# Tuning a helical minibinder against a Lysinibacillus DUF4878 protein

The most distinctive residue of this site is a loop tyrosine, whose ring offers a surface for packing and whose hydroxyl can form hydrogen bonds. It belongs to a DUF4878 domain-containing protein from Lysinibacillus, here the target of an 82-residue minibinder.

Target sequence: MVKKLVYVAVIASLLAACEAKEPAQQPTIDADIVKTAATDFSYVANLPSEKKEHYQTFLNDGDIAVLQTFSPEEMVLIMLDLVHETRIDALYAITYQNSATPTKEKFEQQYMDLRAYDLLETHLMFRYYDQVAINEASTPDRQVVQLEISASNHNFAKTFALQRQDGIWKILLF

Starting binder: MSRDLARVLEFLRAILEDAGDNVEDEEEYERLEEKLEDLEDKFRSGDYDEDELEREINELFAEIRFFLRKSAKARVKRQRSQ

Here is the predicted structure of the unmutated complex.
Amino acid sequence: MVKKLVYVAVIASLLAACEAKEPAQQPTIDADIVKTAATDFSYVANLPSEKKEHYQTFLNDGDIAVLQTFSPEEMVLIMLDLVHETRIDALYAITYQNSATPTKEKFEQQYMDLRAYDLLETHLMFRYYDQVAINEASTPDRQVVQLEISASNHNFAKTFALQRQDGIWKILLF
Amino acid sequence: MSRDLARVLEFLRAILEDAGDNVEDEEEYERLEEKLEDLEDKFRSGDYDEDELEREINELFAEIRFFLRKSAKARVKRQRSQ
């Protein structure tokens, strides 16, 4: 079996019951476990600083032009960040617009009815993915991004299709 | 000590604790957390059969996955009521 590599932000929950001045943390923390100590997770933590600033500008201003240099993989990561944060107006802005896509006025309702359950499950399951990569099914006009987890003898994958529109890679959510 | 088992346990801990922030079924969360802690303790002790521990981890993973699906459903329900 091919074992997966997992990078995990682990919450250090050492405060089970104690009011004493002396911390009780040393028996439960050693060098092998420290790597798994809880830290705040972020899909965007590994973006270059320039792209973090561009993403923040997009969140603040709604300007999709700042996302022009984002790869399909990076766009899937920020899409999952928006799902996690429930930023539905921002999700609309990066959703590929075709005849199947809800209008802006109907987007929140139809997202909540048709997509939110699956995408939230994806977030909860895949936030500690082993790999995000371009799938072999990709073409220059339509990229397929794959998120992958290996857990013991199981492999799980989720794919997202993207097409260029308005100068950026937009996700086909509908 | 198997590095693969350690990484799977680390993964399970992370996804379970993230799901705990918005849990509707606190009893099920506590049950799963206790099972995970028992397996972590067994792994740390070094006194285990690797195949048996792997089976127990896989069973817990399936239970956690089902719990995650319920947590996602609960989040959608809460978001709609806002």

All structures and binding outcomes below came from computer prediction, not from experiment.

At the start, binder helix 1 lay against that tyrosine, Y128, and the target's nearby strand. Helix 3 ran from the target's S152 across M125, L124 and L120 to M112. Each mutant carried substitutions in the binder and was compared with the current lead, initially the starting design.

## Mutant 1: K73Q and R75N

This pair was predicted to bind worse. In helix 3, K73 had rested against the target's Y117, while R75 touched its L120 and hydrogen-bonded to its H84 backbone. The shorter, neutral replacements may have lacked the reach, but the mutant could not be placed reliably enough to tell.

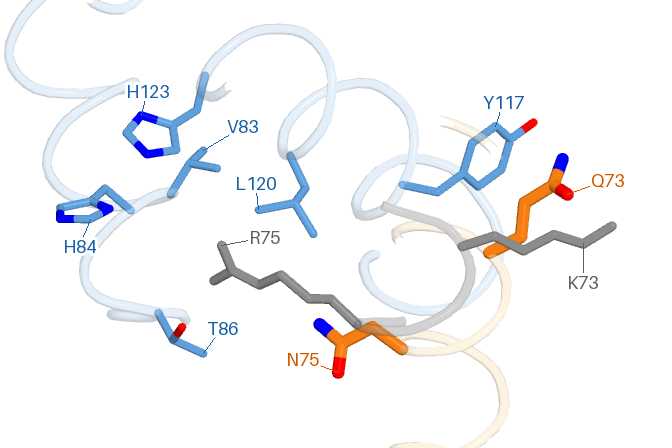
K73Q and R75N near target H84, T86, Y117 and L120, with old side chains gray, new ones orange and target residues blue. The close-ups each come from a single predicted structure, whose polar contacts are dashed; the text goes by what most predictions agree on, which may be fewer bonds.

## Mutant 2: R7W and R80M

Predicted binding was essentially unchanged. Position 7 in helix 1 left the target's L5 for its Y128 and I149, plausible partners for an indole ring. In helix 3, M80 still touched target M112 but lost the arginine's backbone hydrogen bond there and its salt bridge to D113. The binder also moved, and gains and losses may have cancelled. Neither substitution was kept.

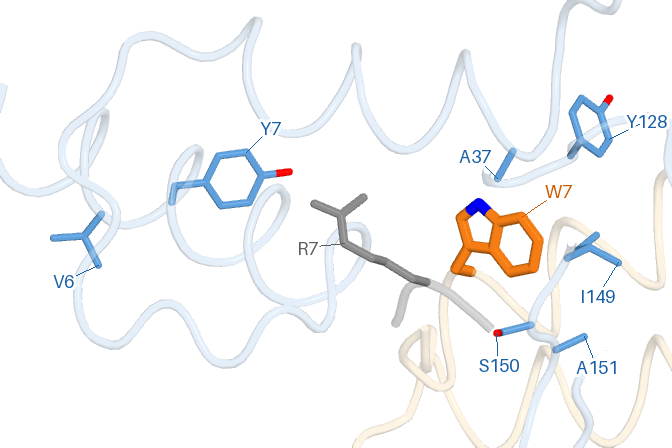
R7W with target Y128, I149, S150 and A151.

## Mutant 3: E54N and R69P

The calculation disfavored this mutant. Both positions lie in helix 3, where E54 had hydrogen-bonded to target S152 and R69 had formed a salt bridge with target E121. No dependable binding mode emerged. Proline lacks the backbone NH a helix needs, making R69P a reasonable suspect, though it was not tested alone.

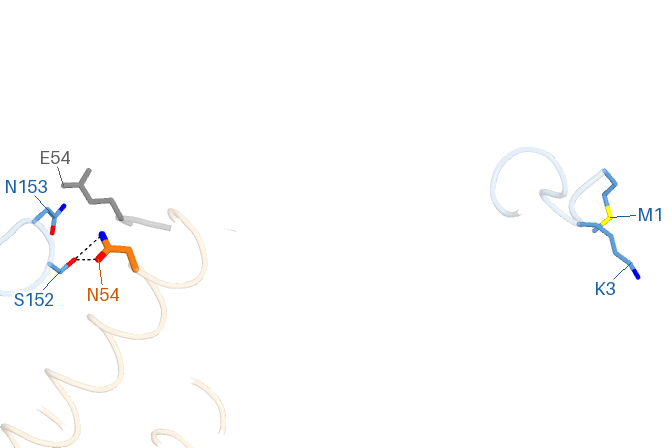
E54N with target S152 and N153.

## Mutant 4: L5S and F61R

The result was a poorer predicted binder. Binder L5, in helix 1, had no lasting target contact, whereas F61 in helix 3 sat among the target's M125, A151 and F156. A charge probably suited that nonpolar patch badly, but the mutant's placement was too uncertain to confirm it.

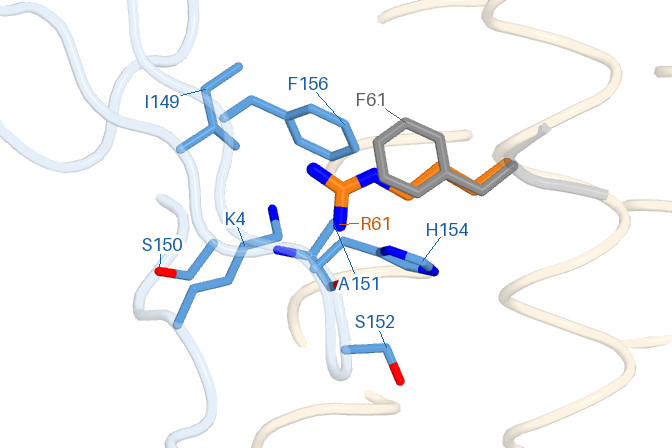
F61R overlaid on the earlier design's pose, with target A151, H154 and F156.

## Mutant 5: R7V and V8L

This mutant was expected to be a weaker binder. In helix 1, R7 had touched the target's L5, and V8 its A151 and S152. Leucine may have been too bulky for that spot, although without a trustworthy model of the complex the cause stayed open.

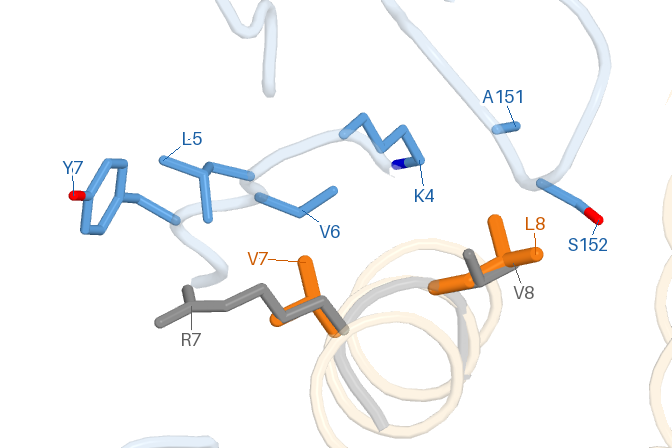
R7V and V8L overlaid on the earlier design's pose, with target L5, A151 and S152.

## Mutant 6: E10V and F11R

Predicted binding was greatly improved. F11 in helix 1 had made nonpolar contact with the target's Y128 and I149. R11 kept the I149 contact, hydrogen-bonded to the backbones of Y128 and S150, and formed a salt bridge with D130. Arginine seems well matched here, with a stem for packing and a charged tip for the surrounding oxygens.

V10 also reached the target's V34, where E10 had made no stable contact, so the credit cannot be divided. The binder repositioned, and its V8 left target A151 and S152. This mutant became the current lead.

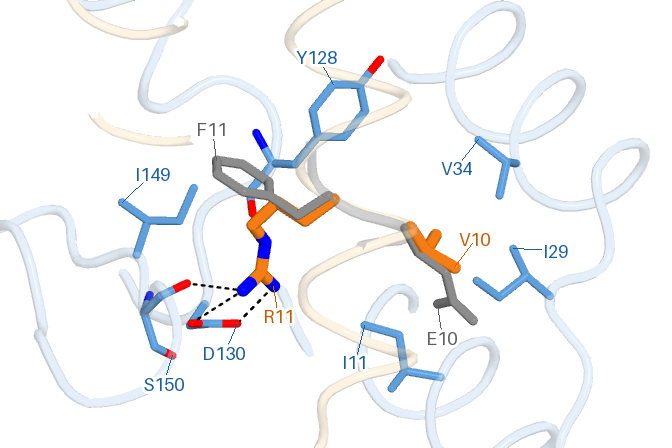
E10V and F11R, with the old binder overlaid on the new pose, near target V34, Y128, D130, I149 and S150.

## Mutant 7: F43Y and R69I

This combination was predicted to bind much worse. Position 43 in helix 2 touched target I29 with either ring. I69 still met target E121 but lost the salt bridge to it and the contact with Y117. Binder D18 also lost its hydrogen bond to target Y128. Leaving the glutamate without its positive partner is a plausible, unproven explanation.

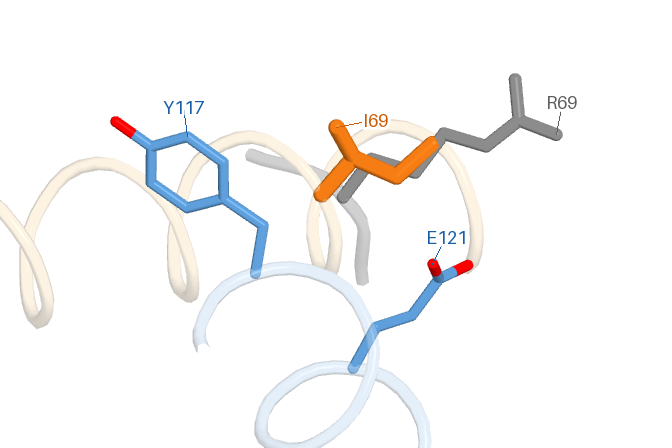
R69I with target Y117 and E121.

## Mutant 8: E54K and A72M

The calculation strongly disfavored this pair. A72 in helix 3 had nestled against the target's Y117, L120 and E121, where methionine probably had too little room. E54K meanwhile reversed the charge of a residue hydrogen-bonded to target S152. No reliable complex was obtained, and either could have been responsible.

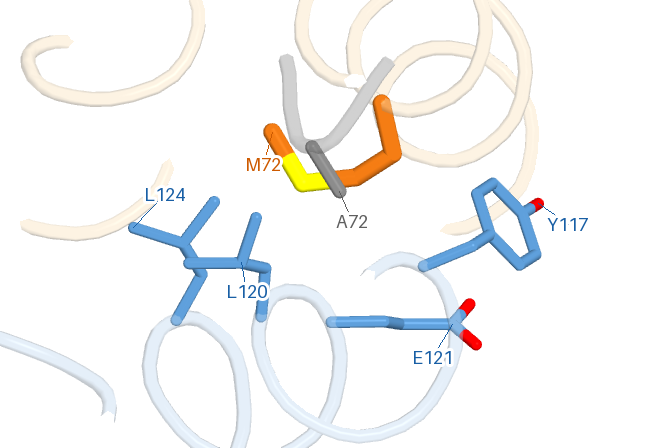
A72M with target Y117, L120, E121 and L124.

## Mutant 9: N58S and Q79M

These helix 3 substitutions gave a better predicted binder. S58 gave up the asparagine's hydrogen bond to target N153 and only grazed that loop. M79 lost the glutamine's hydrogen bond to target T86 but stayed against T86 and M112, where a flexible nonpolar chain may fit better. The binder settled differently, returning its V8 to target A151. The contacts did not clearly explain the gain, and both substitutions passed into the current lead.

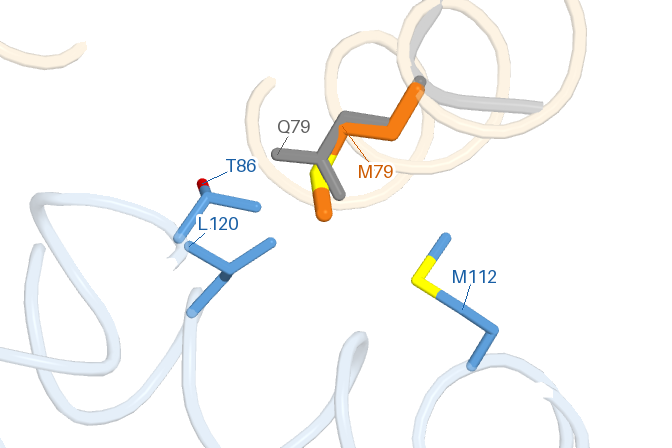
Q79M, with the old binder overlaid on the new pose, near target T86, M112 and L120.

## Mutant 10: R65K and L68F

Predicted binding was sharply reduced. In helix 3, R65 had lain across the target's M125 and F156. K65 kept M125 and gained a salt bridge to E121, but left F156. F68 touched target L124 and M125 just as leucine had, yet the binder shifted and its F61 lost target A151. The larger ring may have disturbed the seating of the helix.

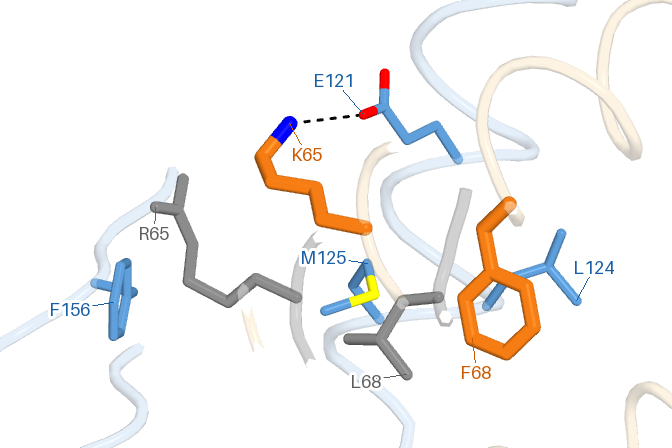
R65K and L68F with target E121, L124, M125 and F156.

## Mutant 11: R11Q and D21T

This mutant was expected to be a far weaker binder. Position 21 stayed out of regular contact. Q11 hydrogen-bonded to the target's Y128 backbone and D130, but lost the salt bridge, the S150 bond and the I149 contact. Binder D18 also came away from Y128. This suggests that position 11 needed arginine's length and charge, although D21T could have contributed.

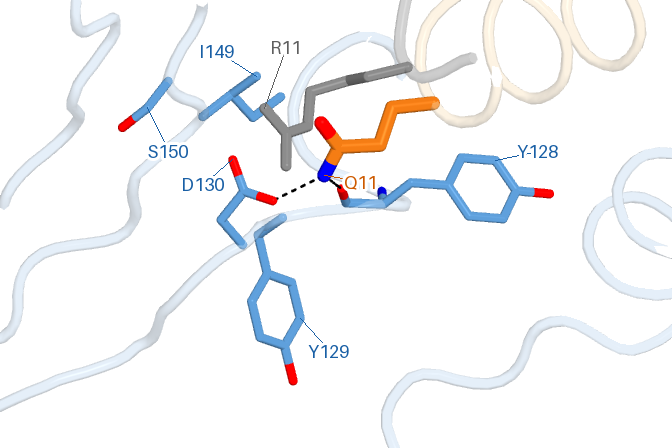
R11Q with target Y128, D130, I149 and S150.

## Mutant 12: I15L and R80K

Together these made a much poorer predicted binder. L15 in helix 1 kept isoleucine's contact with target Y128 and added M125. K80 retained the salt bridge to target D113 and the M112 contact, losing the hydrogen bond to the M112 backbone. Such modest differences did not account for the drop, especially as mutant 2 had tolerated losing that bond.

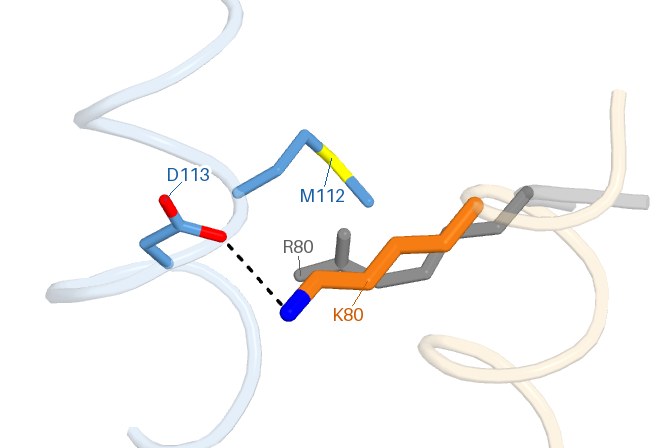
R80K, with the old binder overlaid on the new pose, near target M112 and D113.

## Mutant 13: L5Y and E33L

The calculation had no real preference between this mutant and the current lead. Neither position 5 in helix 1 nor position 33 in helix 2 engaged the target consistently, before or after. That probably explains the indifference, despite some movement of the binder. The pair was not retained.

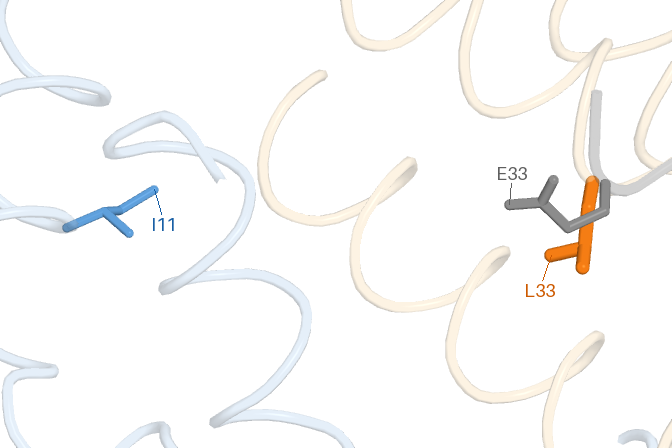
E33L with target I11.

## Mutant 14: V8S and A14N

This helix 1 pair was favored by the calculation. S8 kept valine's contact with target A151 and added a hydrogen bond to the S152 backbone, something a small hydroxyl can do in tight quarters. N14 stayed against target Y128 and, being longer than alanine, also reached A38. Either or both may have helped, and the mutant became the current lead.

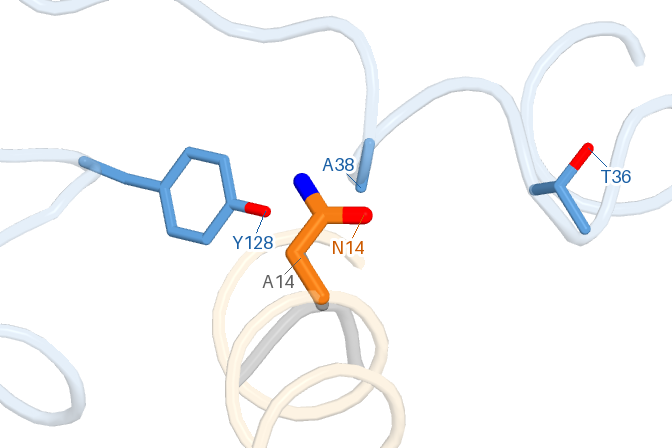
A14N with target T36, A38 and Y128.

## Mutant 15: E17D and R55D

Predicted binding stayed about level. Position 17 in helix 1 and position 55 in helix 3 formed no persistent target contacts with either side chain. Even the charge reversal appeared to be tolerated, but neither substitution was carried forward.

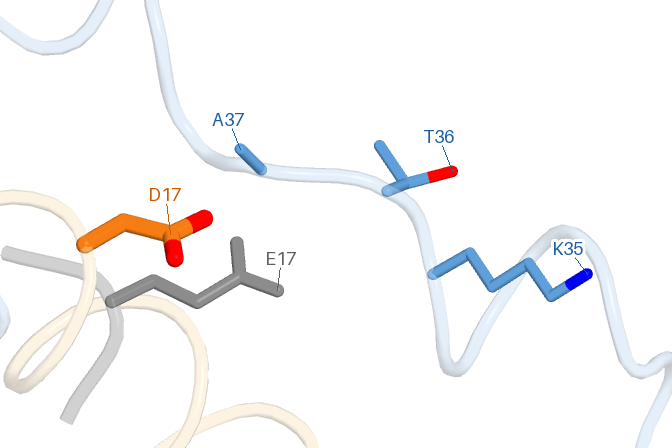
E17D with target K35, T36 and A37.

## Mutant 16: E54S and L68F

A far weaker binder was predicted. E54 had bonded to target S152 through a backbone hydrogen bond, and S54 bonded to both S152 and N153. F68 again met target L124 and M125, and again the binder moved. Nothing obvious was lost, but L68F had now appeared in two large predicted declines.

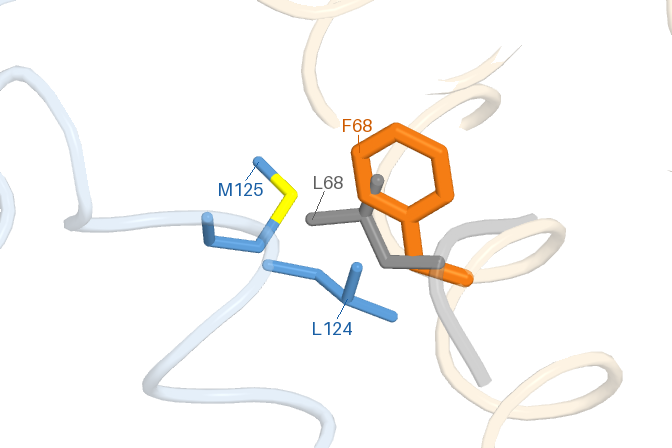
L68F, with the old binder overlaid on the new pose, near target L124 and M125.

## Mutant 17: R55D and L68F

This mutant was predicted to bind far worse. D55 merely brushed target N153, and F68 had the same target partners as leucine, L124 and M125. Because R55D had been tolerated in mutant 15, L68F was the likely cause. The displaced binder gained contacts elsewhere to no avail, suggesting that the fit of the side chain at 68 mattered more.

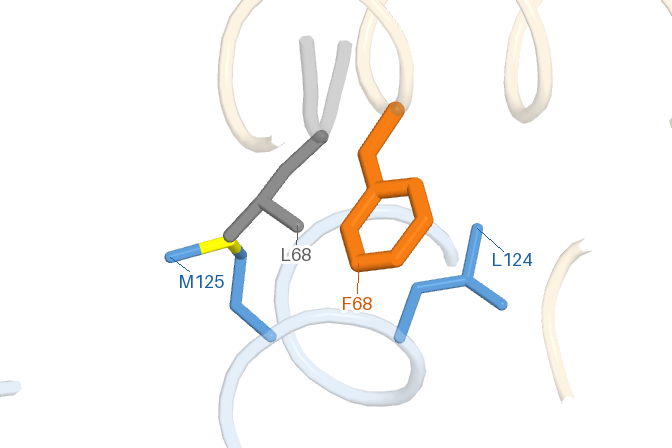
L68F with target L124 and M125.

## Mutant 18: I15L and S71L

The calculation came down heavily against this pair. In the current lead, I15 only skimmed the target's L124, M125, Y128 and I149, while L15 pressed against M125 and the binder shifted. Position 71 in helix 3 hardly met target L124 either way. Both mutants containing I15L fell steeply, hinting that isoleucine's branching mattered, though the contacts did not show why.

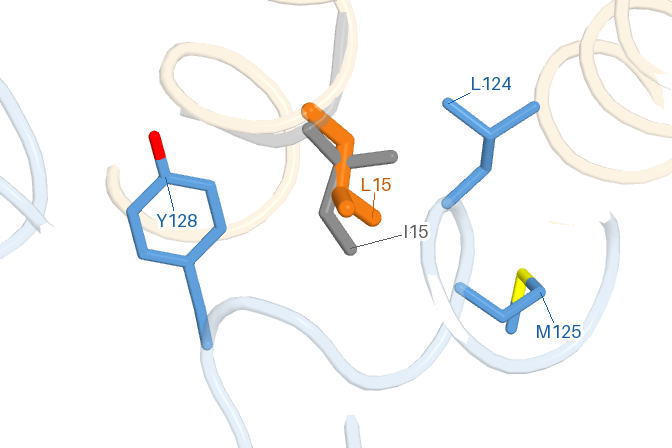
I15L, with the old binder overlaid on the new pose, near target L124, M125 and Y128.

## The final design and what the target wants

The best design was mutant 14, carrying V8S, E10V, F11R, A14N, N58S and Q79M. It was predicted to bind far better than the starting design, with a confidently modelled interface.

Final binder: MSRDLARSLVRLRNILEDAGDNVEDEEEYERLEEKLEDLEDKFRSGDYDEDELEREISELFAEIRFFLRKSAKARVKRMRSQ

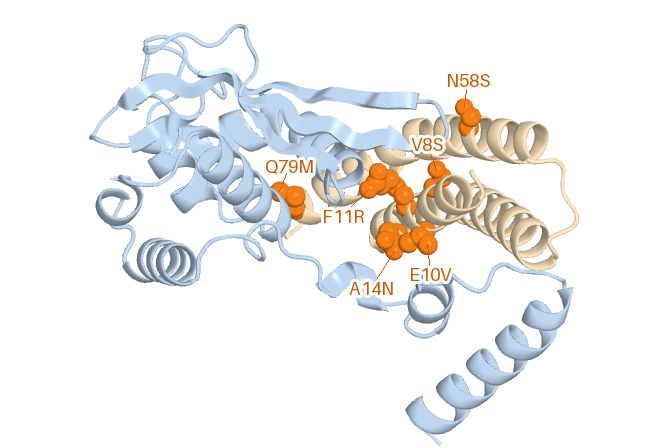
The final complex, with the target pale blue, the binder pale orange and side chains that differ from the start as orange spheres.

Along helix 1, the predictions favored polar side chains that met the target's loop and strand. Arginine at 11 joined the target's D130 and the backbones of Y128 and S150. Around it, binder R7 also paired with D130, S8 bonded to the S152 backbone, N14 lay against Y128, and D18 engaged R127 and Y128.

Along helix 3, they favored a closely fitted nonpolar face: F61 against the target's M125, A151 and F156, leucine at 68 against L124 and M125, a small residue at 72, V76 against A116 and Y117, and M79 against T86 and M112. The favored designs also had serine at 58 and kept arginines at 65, 69, 75 and 80, whose long chains lay along the target.

The clearest thing to avoid was phenylalanine at 68, followed by glutamine at 11 and leucine at 15. Charge at 61, bulk at 72 and replacement of R69 were also disfavored, though only within pairs. Extra contacts alone did not ensure better predicted binding, and the mutants confined to positions 5, 17, 33 and 55, away from the interface, changed little.